Biochemist: The target is a carph-isopro domain-containing protein from Gluconobacter: MANNAEEIVEILGGPSKAARLVGVKPPSIMGWRYRGRIPTKRIPQIIEAAKRLDPPVHLEPNDFFQLEDVR

The starting antibody Fv, numbered sequentially along each chain, is: VH: QVQLVQSGAEVKKPGASVKVSCKASGYTSTIDYFSWVRQAPGQGIEWMGWILFGFSIKNYAQKVQGRVTMTTDRSTSTAYMDLRSLRSDDTAVYYCARTPVVLQDDPNPSLREEVWGQGTTVTVSS VL: DVVMTQSPLSLPVTLGQPASISCRSSQSLLNSDGNTYLNWFQQRPGQSPRRLIYKASNRDSGVPDRFSGSGSGTDFTLKISRVEAEDVGFYYCMQILQAPYTFGGGTKVEIK

This is the structural model for those sequences.
């Protein structure tokens, strides 16, 4: 099932800023958003990238999976 | 520019719940932490948790884990902190604070402005 | 949890003289990005807290330049170069490197 790809990309500042922060090319970000899925092997990289925001954003692996009700 | 206005003072009995609101006004295009802290009478400041406004991402202090729920409502630009099973030692002034999240090299100083609400006094007494 | 220890608890100062407040953390506040996530707050009597300093040494917008933050690792200092009457109140350090975020116990600054 889809994970929180859209939410995560927006938290990283949108597609362009997320690409720069994570160190991937923009088409990768757009692919994640289109499919609604961040590759599981990218999760550690994104967690570390979010720590470089000001102030740091502390993501956990469970934040990358779609919750039944987003509240 | 951004202002936070909190709901009014509350008096509660032990075992009740309280829901404090924090309404943001002003223009923002940033991702925002909304943090909640409290300050018991004559005491220092205790962090309760944060939520990213409009997102599912949140973190609660262990001391209040299980009794607190933080939520946001994009349509009213309001953050909420709901504290349940109140005890007398929950008597405090509760503050919300908004902190924008930016890239380290963002040059605009207004994108970094942290703003605090005026505080909400919650008194828990039998 | 990261324990934040402030000293002194009470700091009487003479107007126009410098003041210095110390904060020590139980572990390093240096992040992998090379920044140190220690903030300083002022709380005037009857008011909400106000962030003065972020990332150990950066003044927030509108904060007078008589306030400065310094330090790294585990030892931090807030200095007021010349205390003014409006500087009366409590000062808190806070770490935001890891949850739970924690404050120091506070330092009361009062005039003489």

Structural biologist: Every structure and binding effect here is computed, not measured.

Biochemist: On the binder, whose heavy and light chains I mark H: and L:, H:I57 touches target residues I11, L59 and D63, while H:D32 has no steady contact. Do D to N at position H:32 and I to V at H:57 push affinity up or down?

Structural biologist: Up, by prediction, so this becomes the working design. H:V57 keeps the same partners and H:N32 has none, leaving the gain unexplained.

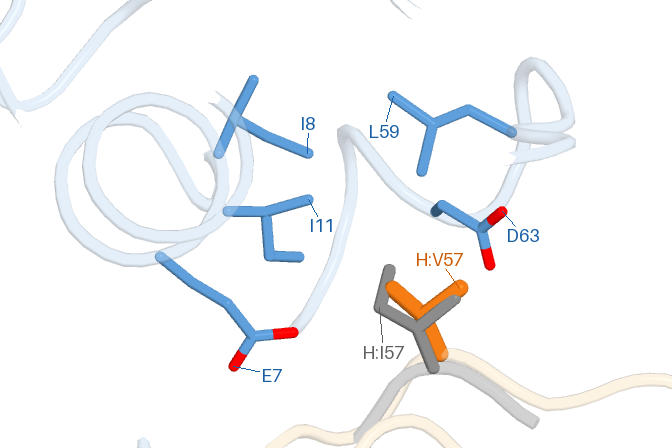
I to V at H:57, old side chain gray and new orange, with target I11, L59 and D63 in blue. Here and below, any dashes link polar atoms that lie close in one sampled model; the text goes by what most predictions agree on, which may be fewer bonds.

Biochemist: H:L52 rests against I11; H:G54 lacks a steady partner. Would L to G at position H:52 with G to L at H:54 lose grip?

Structural biologist: Yes, the predicted grip loosens greatly. H:L54 reaches E6 and E7, but H:G52 only grazes the target and H:Y33 loses P56. Stripping one side chain and adding another may unsettle the fit.

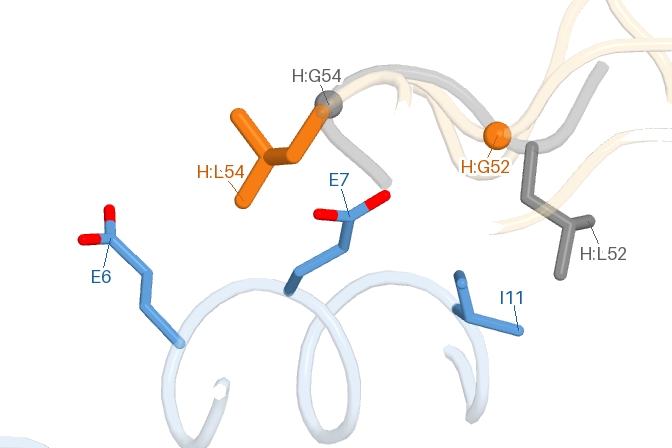
L to G at H:52 and G to L at H:54 near E6, E7 and I11, old binder overlaid on the new pose.

Biochemist: H:I31 touches I11, and H:R112 forms a salt bridge with D54. Rate I to K at position H:31 with R to S at H:112.

Structural biologist: Very harmful, the predictions say. The bridge disappears and H:K31 puts a charge beside hydrophobic I11; either could hurt.

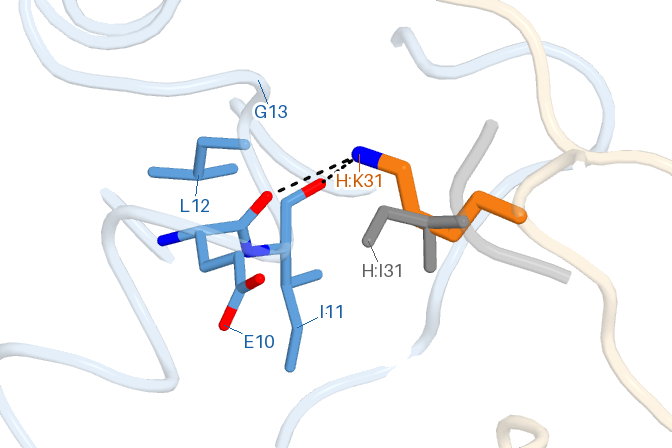
I to K at H:31, near E10 and I11.

Biochemist: H:F55 covers E7, E10 and I11. How does F to L at position H:55, with R to S at H:112, compare with the working design?

Structural biologist: It is predicted to bind more weakly. H:L55 misses E10 and H:S112 misses D54, so lost coverage and lost charge pairing are both suspects.

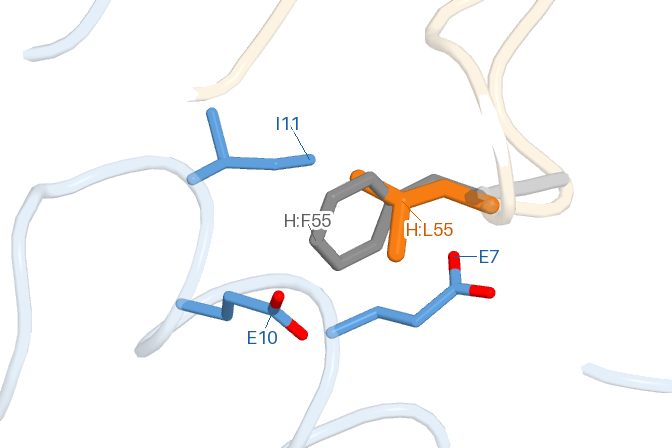
F to L at H:55, near E7, E10 and I11.

Biochemist: H:T99 meets P55, and L:Y37 meets P56. Classify T to V at position H:99 with Y to K at L:37: enhancing, neutral or detrimental?

Structural biologist: Detrimental, as modelled. Both contacts persist, so they offer no clear explanation.

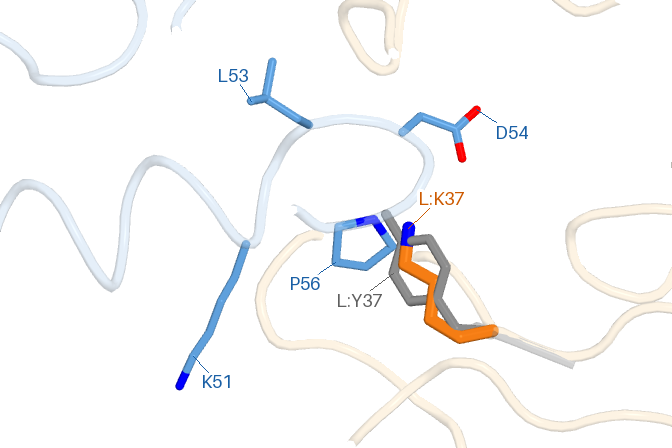
Y to K at L:37, near K51 and P56.

Biochemist: L:D33 lies against R52, and L:K55 forms a salt bridge with D54. Briefly: D to Y at position L:33, K to R at L:55, and binding?

Structural biologist: No appreciable predicted effect, so the working design stays. Tyrosine still meets R52 and arginine preserves the bridge, which apparently suffices despite lost hydrogen bonds nearby.

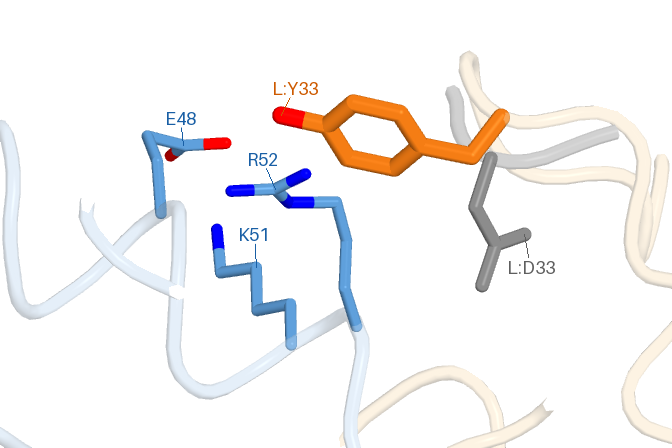
D to Y at L:33, near K51 and R52.

Biochemist: L:Y37 touches P56, and framework residue L:Y54 skims D54. Do Y to A at position L:37 and Y to L at L:54 move affinity up or down?

Structural biologist: Neither direction, the predictions suggest, and neither substitution is kept. The new residues make no steady contact, so these tyrosines seem dispensable.

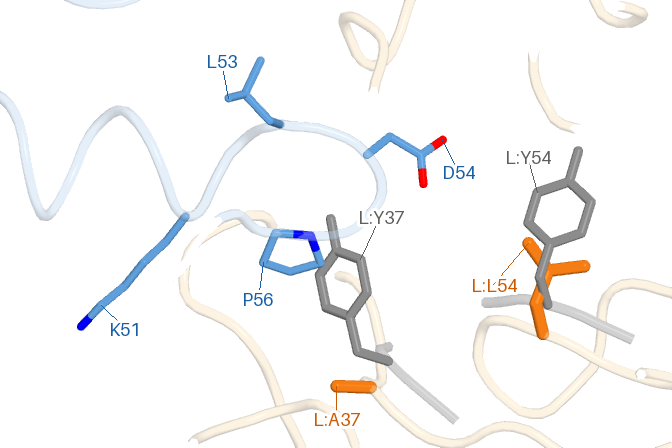
Y to A at L:37 and Y to L at L:54, near D54 and P56.

Biochemist: H:L103, in the third heavy-chain loop, touches K17; L:L30 has no steady partner. Would L to F at position H:103 with L to V at L:30 loosen the grip?

Structural biologist: No, the modelled grip tightens, and both carry forward. H:F103 spans K17, L21 and L53, while L:V30 stays out of contact. The larger ring plausibly covers this hydrophobic patch better, though the substitutions come as a pair.

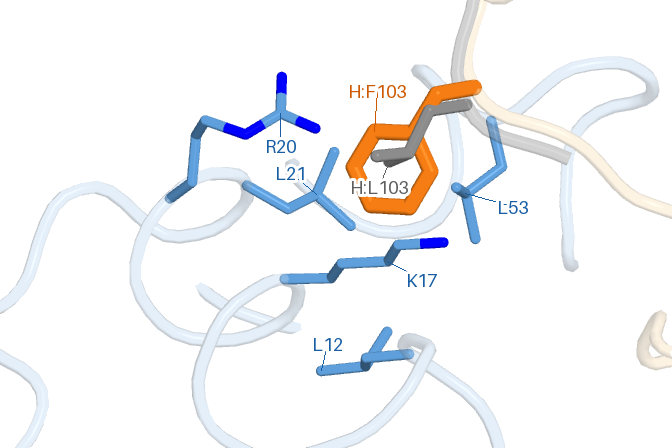
L to F at H:103, near K17, L21 and L53.

Biochemist: H:P100 brushes D54 and P55, and H:V101 nestles against L53 and V57. Rate P to G at position H:100 with V to A at H:101.

Structural biologist: Strongly harmful to predicted binding. Alanine leaves L53 and scarcely reaches V57, and glycine may make the loop too flexible.

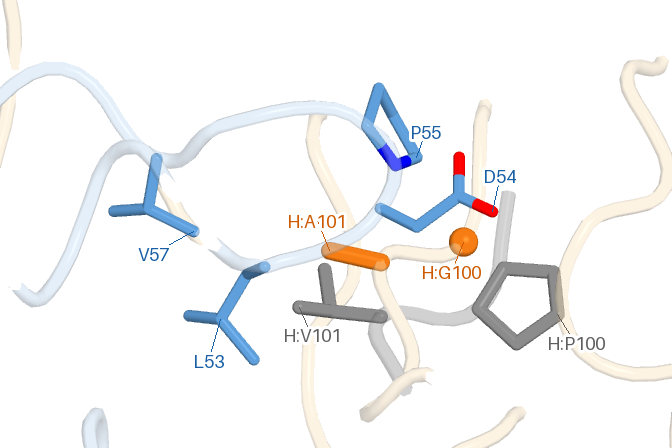
P to G at H:100 and V to A at H:101, near L53, P55 and V57.

Biochemist: L:K55 pairs with D54, and L:Y101 touches and hydrogen-bonds to H58. How does the variant with K to Y at position L:55 and Y to Q at L:101 bind?

Structural biologist: More weakly than the working design, by prediction. L:Y55 trades the salt bridge for a hydrogen bond, and L:Q101 hardly reaches H58. Either could be costly.

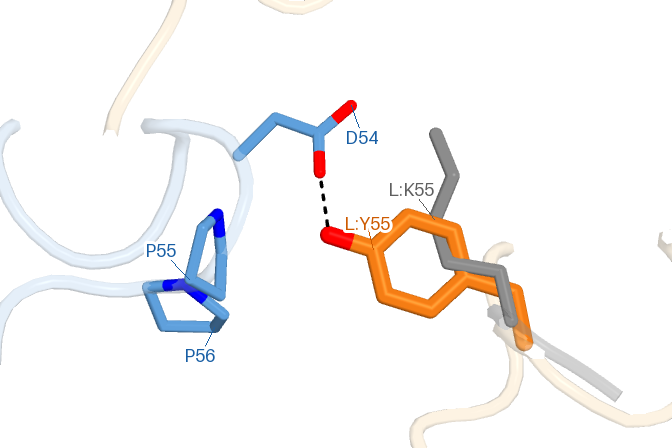
K to Y at L:55, near D54 and P55.

Biochemist: H:V101 sits against L53 and V57, and L:Y37 against P56. Classify V to W at position H:101 with Y to L at L:37.

Structural biologist: Severely detrimental, as computed. Tryptophan keeps both partners, but H:F103 loses L21 and H:Q104 loses contacts with L53 and D54. L:L37 only skims P56, yet alanine seems tolerated there, so I suspect tryptophan's bulk displaces its loop.

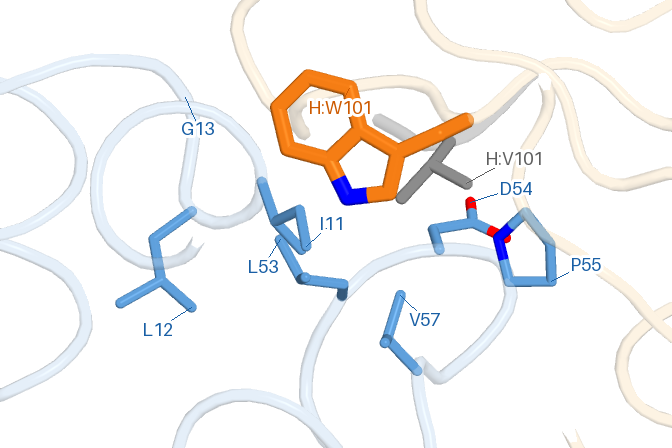
V to W at H:101, near L53 and V57.

Biochemist: H:F103 spans K17, L21 and L53, and L:K55 pairs with D54. Briefly: F to V at position H:103, K to R at L:55, and binding?

Structural biologist: They are predicted to impair it. Arginine keeps the bridge and is tolerated in an earlier variant, so the likelier cause is valine, which only grazes K17 and L53.

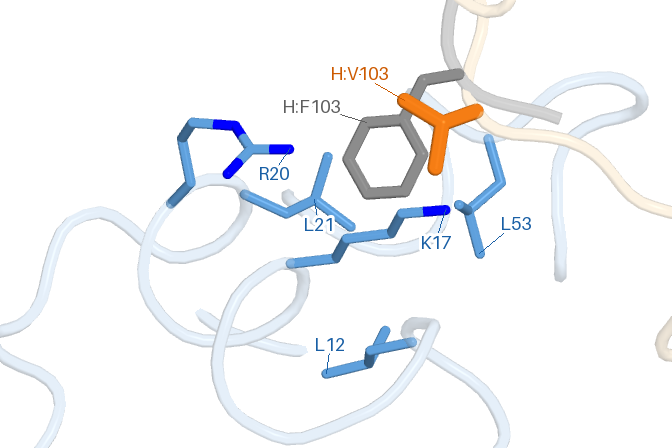
F to V at H:103, near K17, L21 and L53.

Biochemist: L:N31 hydrogen-bonds to the K51 backbone, and L:D33 touches R52. Do N to Q at position L:31 and D to F at L:33 raise or lower affinity?

Structural biologist: Neither, it seems from the predictions, so the working design stands. Glutamine preserves the bond, and phenylalanine lies along K51 and R52 without evident benefit.

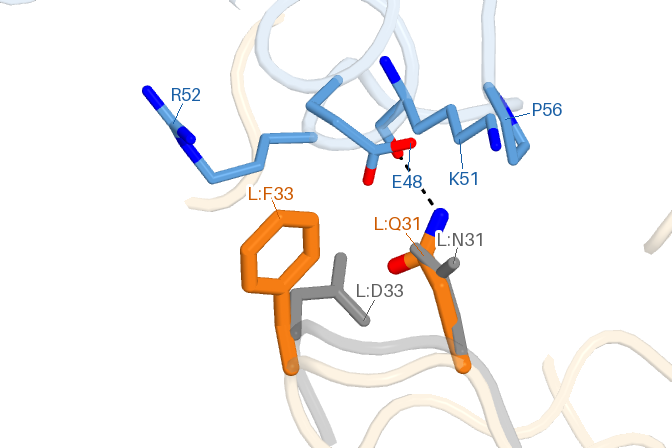
N to Q at L:31 and D to F at L:33, near K51 and R52.

Biochemist: H:F103 covers K17, L21 and L53, and H:R112 pairs with D54. Would F to L at position H:103 with R to Y at H:112 lose grip?

Structural biologist: Yes, the computed grip loosens. Leucine retains only K17, and tyrosine has no steady partner. Reduced hydrophobic coverage and the missing bridge could each contribute.

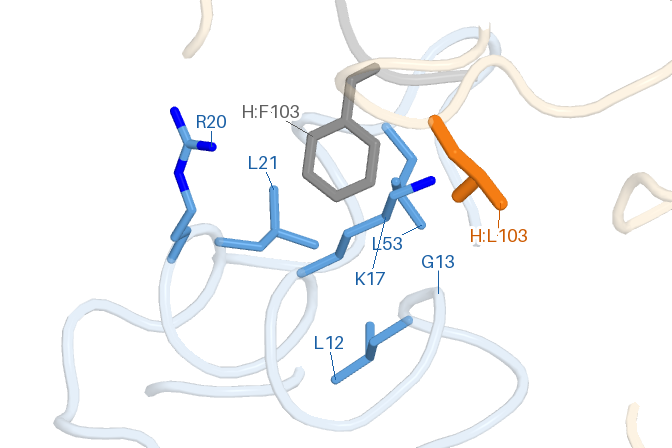
F to L at H:103, near K17, L21 and L53.

Biochemist: H:S56 hydrogen-bonds to E7, and H:Q104 to the backbone of R52 and L53. Rate S to Y at position H:56 with Q to K at H:104.

Structural biologist: Harmful, going by the predictions. Tyrosine bonds to the D63 backbone instead of E7, and lysine makes no steady contact. The new bond probably cannot repay those lost.

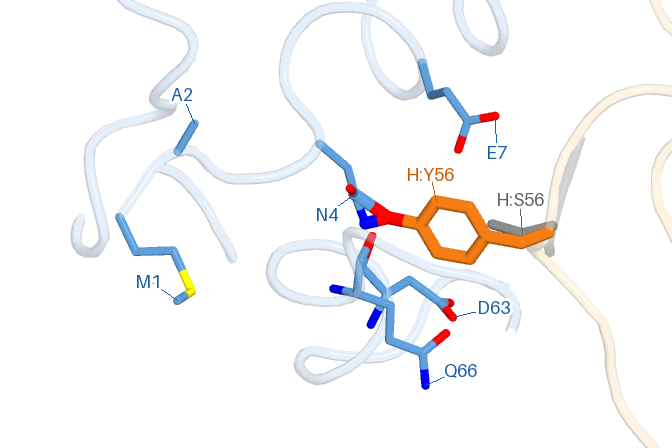
S to Y at H:56, near E7 and D63.

Biochemist: H:N59 lightly brushes E60, and L:D33 touches R52. How does N to D at position H:59 with D to N at L:33 compare with the working design?

Structural biologist: It is expected to bind more weakly. H:D59 brings negative charge close to E60, suggesting repulsion, although L:N33 also loses most contact with R52.

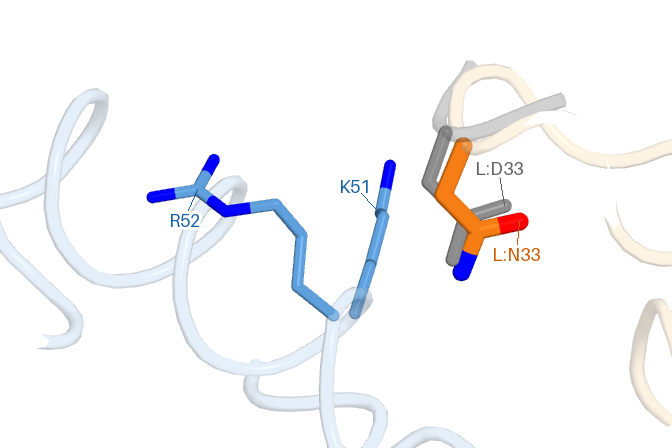
D to N at L:33, near K51 and R52.

Biochemist: H:I31 touches I11; L:P100, in the third light-chain loop, has no steady partner. Classify I to V at position H:31 with P to Q at L:100.

Structural biologist: Enhancing, as modelled, and both join the working design. H:V31 retains I11, and L:Q100 remains unpartnered. H:V102 now rests against D54, L:I96 meets P55, and L:A99 replaces L:Y101 against H58. Removing proline may let its loop resettle, but neither substitution is isolated.

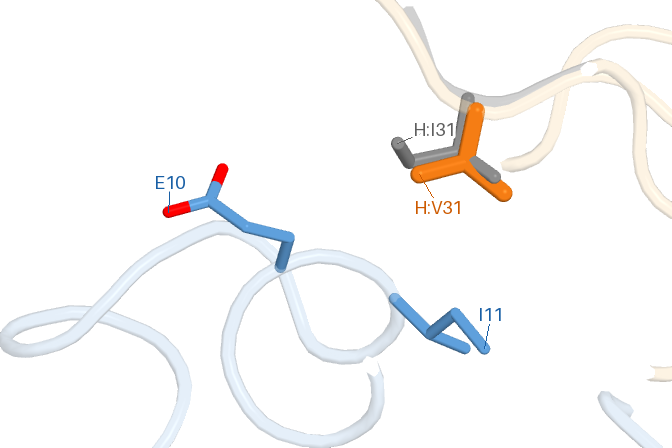
I to V at H:31, near E10 and I11.

Biochemist: H:L52 touches I11, and H:F103 covers K17, L21 and L53. Briefly: L to Y at position H:52, F to T at H:103, and binding?

Structural biologist: Essentially no predicted effect, so neither is kept. Threonine only skims L53 and H:Y33 loses its backbone bonds, but H:Y52 reaches V57 as well as I11, perhaps compensating.

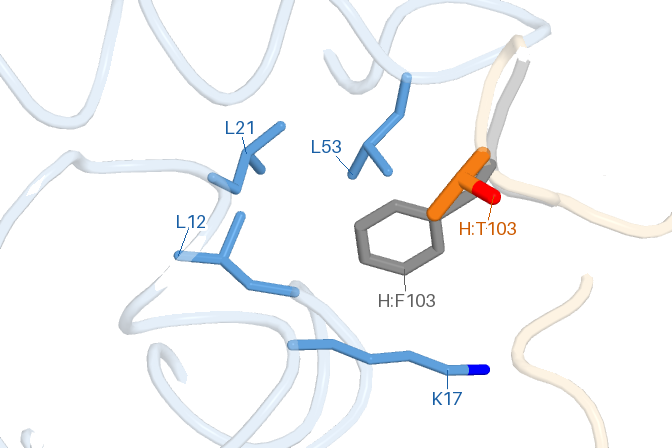
F to T at H:103, near K17, L21 and L53.

Biochemist: Which design comes out best?

Structural biologist: The one carrying H:V31, H:N32, H:V57, H:F103, L:V30 and L:Q100. Its interface is confidently modelled, and it is predicted to bind far better than the start: VH: QVQLVQSGAEVKKPGASVKVSCKASGYTSTVNYFSWVRQAPGQGIEWMGWILFGFSVKNYAQKVQGRVTMTTDRSTSTAYMDLRSLRSDDTAVYYCARTPVVFQDDPNPSLREEVWGQGTTVTVSS VL: DVVMTQSPLSLPVTLGQPASISCRSSQSLVNSDGNTYLNWFQQRPGQSPRRLIYKASNRDSGVPDRFSGSGSGTDFTLKISRVEAEDVGFYYCMQILQAQYTFGGGTKVEIK

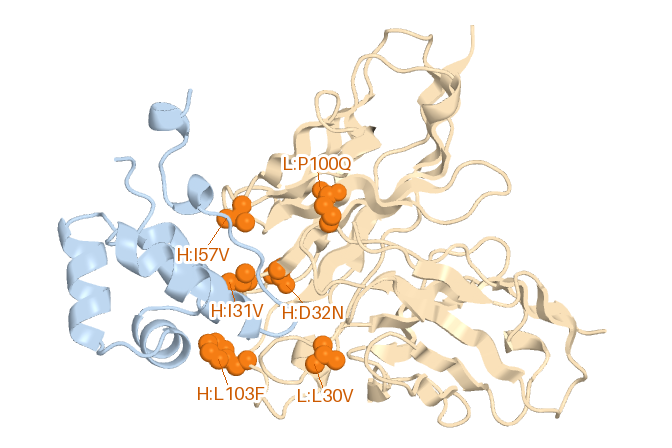
The final complex, target pale blue and binder pale orange, with side chains that differ from the start as orange spheres.

Biochemist: So what does this target want from a binder?

Structural biologist: With the caution that every substitution comes paired, the predictions favor well-fitted hydrophobic side chains. H:V31, H:L52, H:F55 and H:V57 surround I11, and H:V101 sits against L53 and V57. H:F103 covers K17, L21 and L53, though threonine there is tolerated alongside H:Y52.

Around these, they favor positive charges at H:112 and L:55 facing D54, and hydrogen bonds from H:S56 to E7 and from H:Y33 and H:Q104 to the target backbone. L:33 accepts aromatic rings, and L:37 seems not to need one.

They disfavor lysine at H:31, glycine at H:52 or H:100, much smaller or larger residues at H:101, negative charge facing E60, and giving up either salt bridge to D54.